Q: We have a nanobody against thialysine N-epsilon-acetyltransferase-like isoform X2 from Mytilus edulis, possibly just one domain of it.

Target: MYSVRSANSEDCEAIMTLVMELAVHVKCEHEVKIKADNMVGYLLYYFTYSPWVGKKAFMEDFYVKPEHRNKGIGTELLKSAVKVFLDTYCNSMEWAVRWWNKVAVDFYKQKGAINLTETEQFHILRLTEESMQNLLTK

Starting nanobody: QVQLQESGGGLVQAGGSLRLSCAASGYTISDLAVGWYRQAPGKEREFVAAIDTDGSTYYADSVKGRFTISRDNAKNTVYLQMNSLKPEDTAVYYCAADRSWTFNSEYWGQGTQVTVSS

The predicted pose of the binder on its target:
């Protein structure tokens, strides 16, 4: 039996255990929904605001332990997040995924996701720490 | 923690072959989407090949027909078989893996040098 809930500060260690070695900034007082007793997955998001379209969500991370997959947990996490978004007047959610991770891409497409790279032809760009430092020294 | 270790690089004559290995520890490699990238001196890192968790494979156009990616679950290792090597294939080759389905929660190896002499 699985359930989904919002995280709280006491979930920090469990979340960091699932995130593992990544230097991922995890907000312990999350707006994510997580299984309470035995954390087997998580969905991490934050809100962004556009002057043109209003409140949006960005899904930072979405993970279910391999041994707990194919039991509907991922879908329940996603539905729980979407309910929060709709209840708080969020107009859309967006995220990134590697194009060659077709298992994940197909899952999202079956949920109705639109591939913005293909339809709106965005580039996602990064300044590394070194590049940011160099920018300031010129 | 996922740790990736590349091996199998070296110096080879044009037209020759090499097989690169990406051995994983701390995670079962069949649960990871694994990609190979390369970076030549003075150039940006570029995609070479990938194998998804379901075994589907993908290749950059520049290596199609010459390179083959495969996975050996018993050895917890992904391989890149590189045939018909060209001087343009000279680069440091990196393997990378994602366990998450959203952003670059990726793990990188340290890289292995491949040098193709004419």
């Amino acid at each position: 039996m699985y359930s989904v809930r919002s995280a709280n500060s006491e979930d920090c260690e469990a979340i960091m255990t699932l995130v593992m070695e990544l230097a991922v900034h995890v907000k312990c007082e999350h707006e994510v929904k997580i299984k309470a007793d035995n954390m087997v997955g998580y969905l991490l998001y934050y809100f962004t605001y556009s002057p043109w379209v209003g409140k949006k969500a960005f899904m930072e991370d979405f993970y279910v332990k391999p041994e707990h997959r194919n039991k509907g947990i991922g879908t329940e996490l996603l539905k729980s997040a979407v309910k929060v978004f709709l209840d708080t007047y969020c107009n859309s959610m967006e995220w990134a995924v590697r194009w060659w991770n077709k298992v994940a891409v197909d899952f999202y497409k079956q949920k109705g996701a639109i591939n913005l790279t293909e339809t709106e032809q965005f580039h996602i760009l990064r300044l590394t720490e070194e590049s940011m430092q160099n920018l300031l020294t010129k | 923690q996922v740790q990736l270790q590349e091996s199998g690089g070296g110096l080879v004559q044009a037209g020759g072959s090499l097989r690169l290995s990406c051995a994983a520890s701390g995670y079962t490699i069949s649960d990871l989407a694994v990609g190979w990238y390369r970076q030549a001196p003075g150039k940006e890192r570029e995609f070479v090949a990938a194998i998804d968790t379901d075994g589907s494979t993908y290749y950059a156009d520049s290596v199609k027909g010459r390179f083959t990616i495969s996975r050996d679950n018993a050895k917890n290792t992904v391989y890149l078989q590189m045939n018909s090597l060209k001087p343009e294939d000279t680069a440091v080759y990196y393997c990378a893996a994602d366990r998450s389905w959203t952003f670059n929660s990726e793990y990188w190896g340290q890289g292995t040098q491949v040098t193709v002499s004419s």

How does the starting design sit?

A: All structures and binding outcomes here are computed, and none is measured. Numbering runs sequentially along each chain, with no antibody scheme. The nanobody's CDR3 lies along the target's M59–Y63 strand, with binder W101 against target F62, V103, A104, F107 and Y108. Binder A33, Y37, F47, A50 and Y58 gather around target W100, while binder D98 and E106 form salt bridges with target R98.

Q: The first step is R99P, F103A and S105R in CDR3. R99 hydrogen-bonds to the target's L18 backbone and rests on its Y63, F103 pairs backbones with target A96, and S105 grazes target D61. What happens?

A: Predicted binding is essentially unchanged. P99 has little contact, but A103 keeps the backbone bond and meets target A96 and V97, and R105 forms a salt bridge with target D61. Binder Y37 loses its bond to target R98. Gains and losses may cancel, and the starting sequence remains the working design.

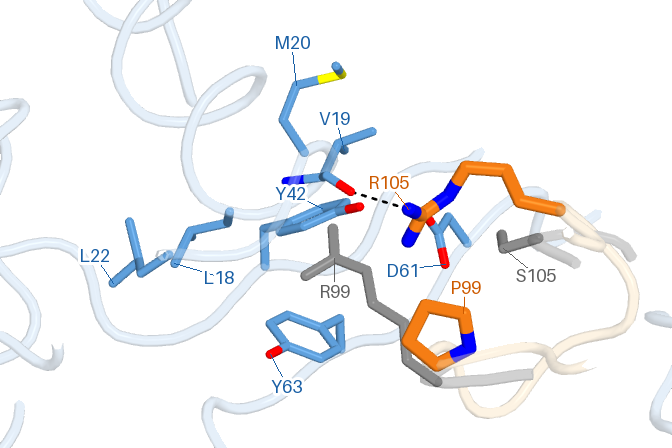
R99P and S105R near target L18, D61 and Y63, with old side chains gray, new ones orange and target residues blue. Throughout, dashed lines are the polar contacts of just the one model drawn; the text counts only contacts that most of the models share.

Q: Suppose R99P and F103A come with A33P, in CDR1, where the alanine lies against target W100?

A: The set is predicted to be tolerated, without displacing the working design. P33 touches target W100 and N101, and the other two behave as before. Apparently neither R99's bond to target L18 nor F103's ring is essential.

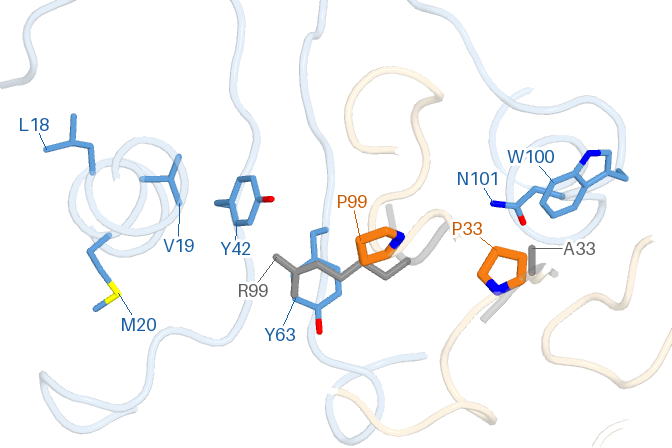
R99P and A33P with target L18, Y63, W100 and N101.

Q: What about R99E with F103M, at the positions contacting target L18, Y63 and A96?

A: Predicted binding is reduced, and the pair is dropped. The complex is too uncertain to show new contacts. Reversing the charge near target E21 and D61 could be unfavorable, but the methionine's effect cannot be separated out.

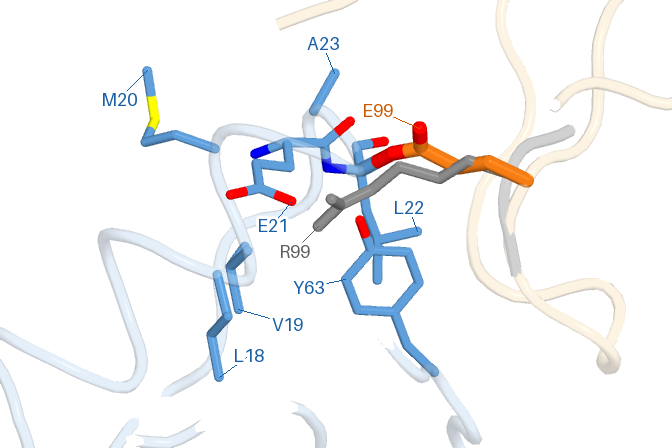
R99E beside target L18, E21 and Y63.

Q: Next, R99K keeps the positive charge by target L18 and Y63, and N104L replaces a CDR3 residue with no steady contact. How do they fare?

A: They are predicted to be tolerated, and the working design stays. K99 still leans on target Y63, and L104 reaches target E60 and D61. However, binder T102 loses target M59 and binder F103 loses its backbone bond to target A96, perhaps offsetting the added contact.

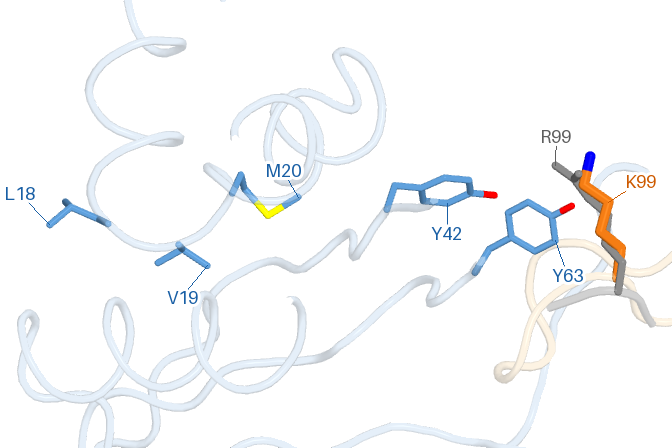
R99K near target L18 and Y63.

Q: A50, in CDR2, sits against target W100. What does A50F do alone?

A: It is predicted to be severely damaging and is discarded. No reliable binding arrangement emerges. The likely reason is space: the target tryptophan is already closely surrounded, leaving little room for another ring.

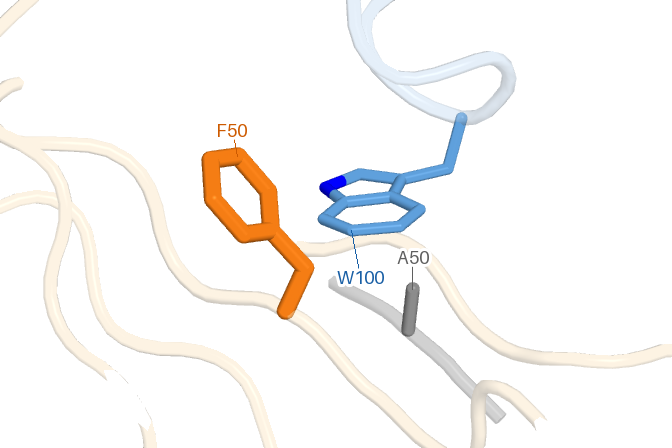
A50F next to target W100.

Q: Now take D31E, G35R and R99Y. D31 touches target P66, G35 skims target W100, and R99 contacts target L18 and Y63.

A: Predicted binding is greatly reduced, so none is kept. Without a dependable model of the complex, blame is uncertain. One possibility is that arginine in place of glycine crowds target W100.

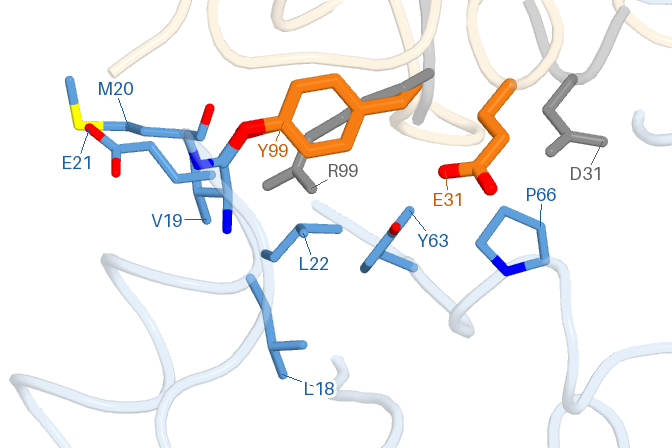
R99Y and D31E with target L18, Y63 and P66.

Q: And Y27N, A50V and T102V? Y27 hydrogen-bonds to target Y63, A50 meets target W100, and T102 lies along target M59 to D61, bonding to the E60 backbone.

A: This combination is predicted to be damaging and is set aside. Its placement on the target is unresolved. Shortening Y27, enlarging A50 and removing T102's hydroxyl could each contribute.

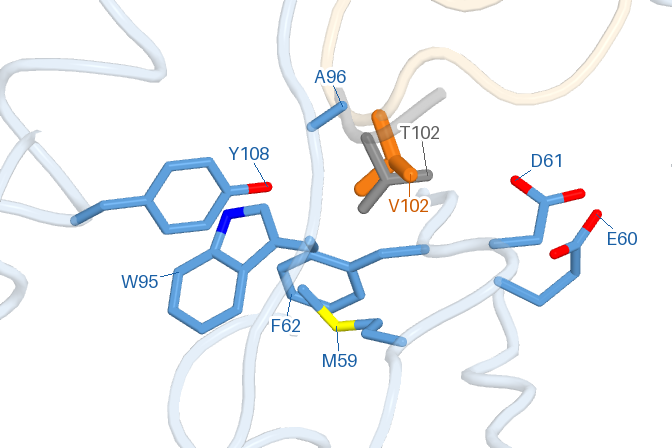
T102V among target M59, E60, D61 and W95.

Q: What if F103P accompanies S105R, changing the backbone partner of target A96 and the serine near target D61?

A: Predicted binding is reduced, and the working design stands. There are no trustworthy contacts to inspect, but proline is the likelier cause, since S105R appeared in a tolerated set. Proline lacks a backbone NH and restricts the loop, which could disrupt pairing with target A96.

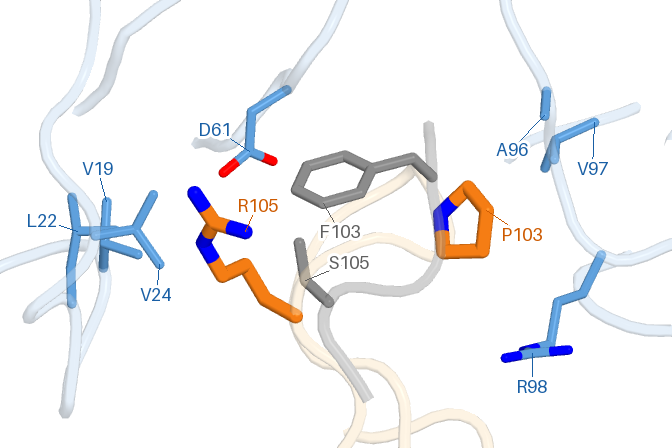
F103P and S105R near target D61, A96 and R98.

Q: The next step combines S100T, where the serine hydrogen-bonds to target D61, with F103A opposite target A96. The result?

A: Predicted binding is about unchanged, so neither is adopted here. T100 keeps the bond and nestles against target D61 and Y63, A103 again meets target A96 and V97, and binder N104 bonds to the target's E60 backbone. Retaining a hydroxyl probably explains why threonine can stand in.

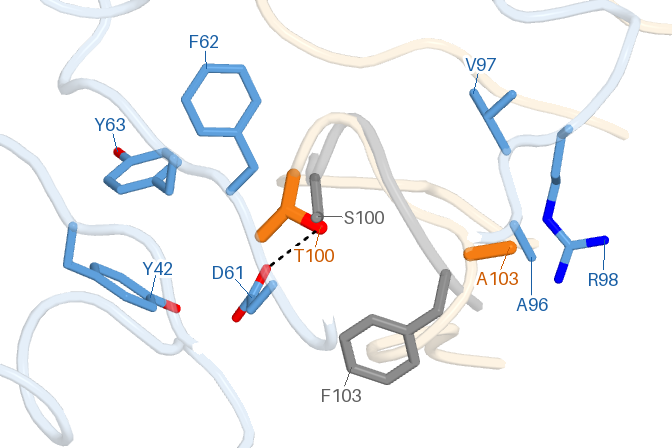
S100T and F103A with target D61, Y63, A96 and V97.

Q: Consider W101M, F103A and N104S. W101 sits among target F62, V103, A104, F107 and Y108, with backbone bonds to F62 and Y108. F103 pairs with target A96, and N104 has no steady partner.

A: Together they are predicted to be advantageous, and all three enter the working design. M101 keeps those backbone bonds and the hydrophobic neighbors other than target V103. A103 retains its pairing, S104 bonds to the target's E60 backbone, and binder T102 gains target W95. Flexible methionine may fit the pocket more easily, though no mutation can be credited individually.

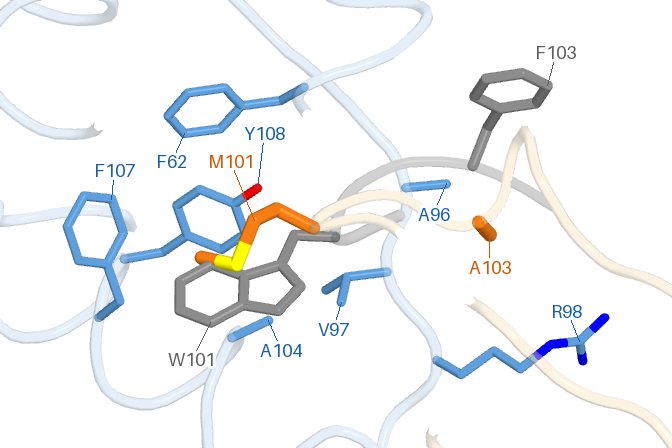
W101M and F103A with target F62, A96, F107 and Y108.

Q: On that background, what about Y58A and E106Q? Y58, in CDR2, now rests on target W99 and K102, and E106 forms a salt bridge with target R98.

A: Predicted binding is improved, and both are carried forward. A58 still touches target W99, and Q106 hydrogen-bonds to target R98. Binder S100 gains a bond to the target's F62 backbone and binder A103 reaches target R98, while S104's bond to target E60 goes. CDR3 may settle differently, but the contacts don't clearly explain the gain.

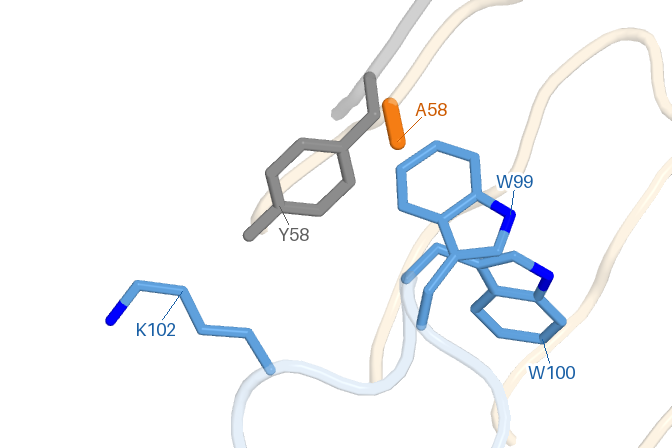
Y58A beside target W99, W100 and K102.

Q: D54, in CDR2, lies against target V103. How does D54G fare?

A: It is predicted to be advantageous and joins the working design. G54 hardly reaches target V103, while binder S56 picks up target K102 and binder R99 loses a hydrogen bond to target Y63. Removing a charge beside a hydrophobic residue may help, as may glycine's freedom to turn.

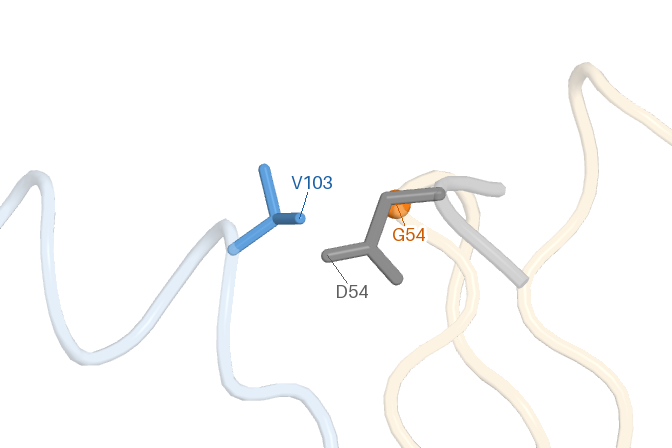
D54G next to target V103.

Q: What does A50V do by itself, where the alanine meets target W100?

A: Predicted binding is reduced, so alanine stays. V50 still contacts the tryptophan, but binder D52 loses target N101 and its bonds to the target's K102 and V103 backbone. Even modest bulk seems to push CDR2 out of place, consistent with the larger penalty for phenylalanine.

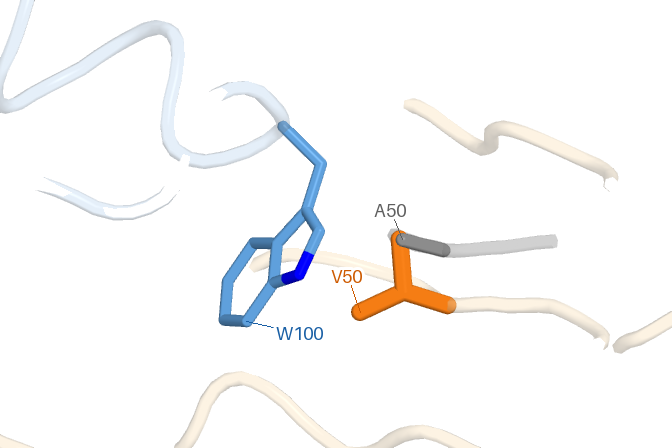
A50V against target W100.

Q: Next come S105R and the reversal Q106E. S105 now brushes target R98, and Q106 rests against it. Any difference?

A: Predicted binding is practically unchanged, and the working design is retained. E106 restores the salt bridge with target R98, R105 finds no lasting partner, and binder S104 regains its bond to target E60. That salt bridge seems optional, perhaps because binder D98 already supplies one.

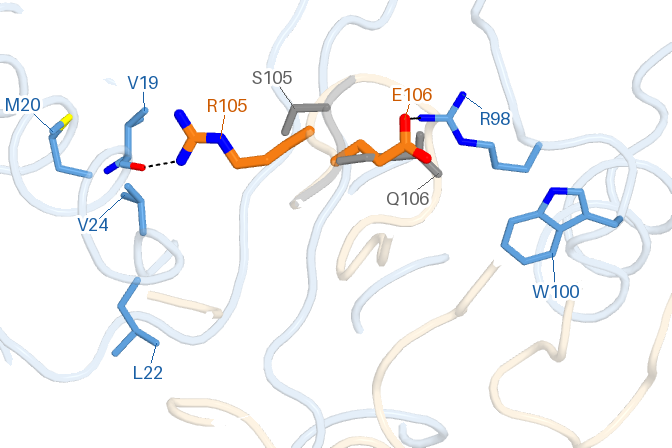
Q106E and S105R near target L22, R98 and W100.

Q: How about G35K, S100I and Y107W? G35 is just within reach of target W100, S100 bonds to target D61 and the F62 backbone, and binder Y107 has no steady contact.

A: The trio is predicted to be strongly damaging and is not kept. K35 presses on target W100 and puts a positive charge near target R98. I100 trades its hydrogen bonds for contact with target L22 and Y63, and W107 reaches target E21 and L22. Repulsion and lost polar bonds plausibly outweigh the new packing, though their shares are unknown.

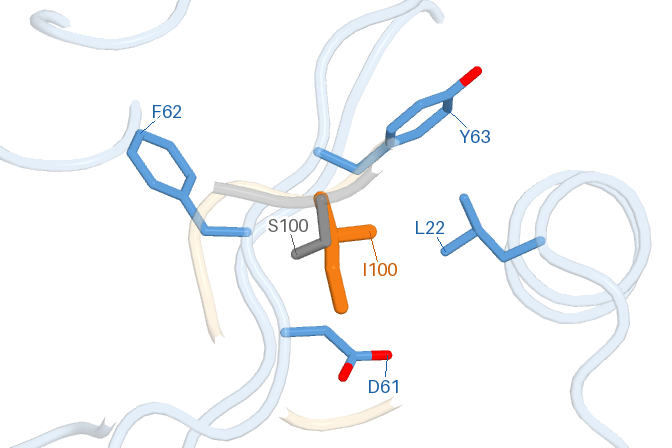
S100I among target L22, D61, F62 and Y63.

Q: V34, in CDR1, makes only glancing contact with target W100. What follows from V34T?

A: It is predicted to be tolerated, but is not adopted. T34 has no stable contact. Binder A58 and D98 gain target W100, while binder Y27 loses target Y63 and P66, and binder R99 loses target R69. Threonine's similar shape may explain the even outcome.

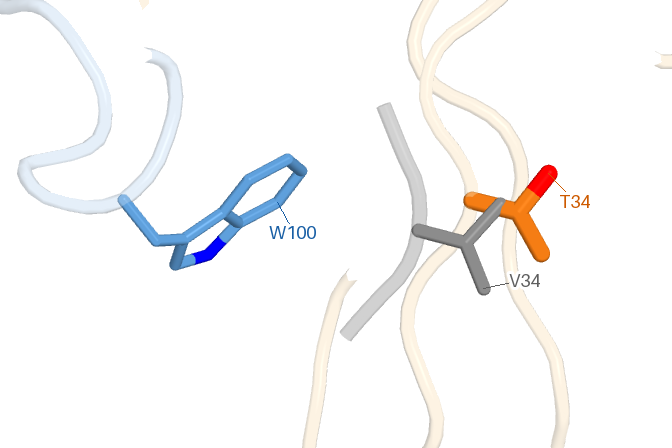
V34T near target W100.

Q: Which design comes out best overall?

A: The one carrying D54G, Y58A, W101M, F103A, N104S and E106Q. Its predicted binding is greatly improved over the start, with moderate confidence in the modelled interface.

Final nanobody: QVQLQESGGGLVQAGGSLRLSCAASGYTISDLAVGWYRQAPGKEREFVAAIDTGGSTAYADSVKGRFTISRDNAKNTVYLQMNSLKPEDTAVYYCAADRSMTASSQYWGQGTQVTVSS

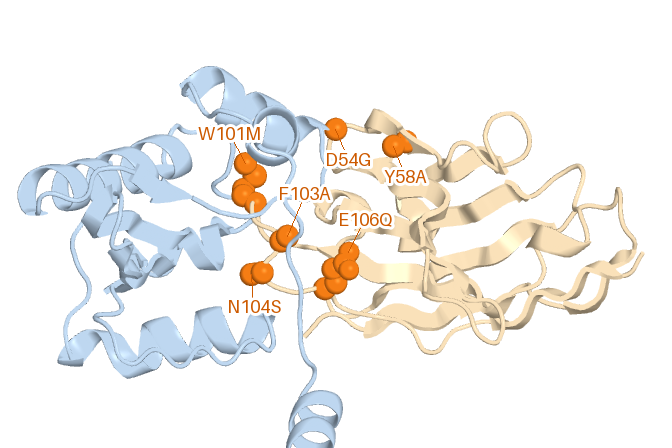
The whole final complex, with the target pale blue, the binder pale orange and side chains that differ from the start as orange spheres.

Q: What does this target want from a binder?

A: The predictions favor a CDR3 that bonds to the target's backbone. That means a small hydroxyl residue at binder 100 for target D61 and F62, and a hydrophobic one, methionine in the best design, at 101 among target F62, A104, F107 and Y108. Binder T102 bonds to target E60, and alanine suffices at 103 to pair with target A96. Binder D98 supplies a negative charge for target R98, while 106 can be neutral.

Around target W100, they favor binder Y37 and F47 alongside small residues at 33, 35 and especially 50. In CDR2, they favor D52 bonding to the target's K102 and V103 backbone, with glycine at 54.

The clearest thing to avoid is bulk at binder 50. Long positive side chains at 35, losing the hydroxyl at 100 or 102, proline at 103 and glutamate at 99 also look unfavorable in the predictions, although each appeared only alongside other mutations.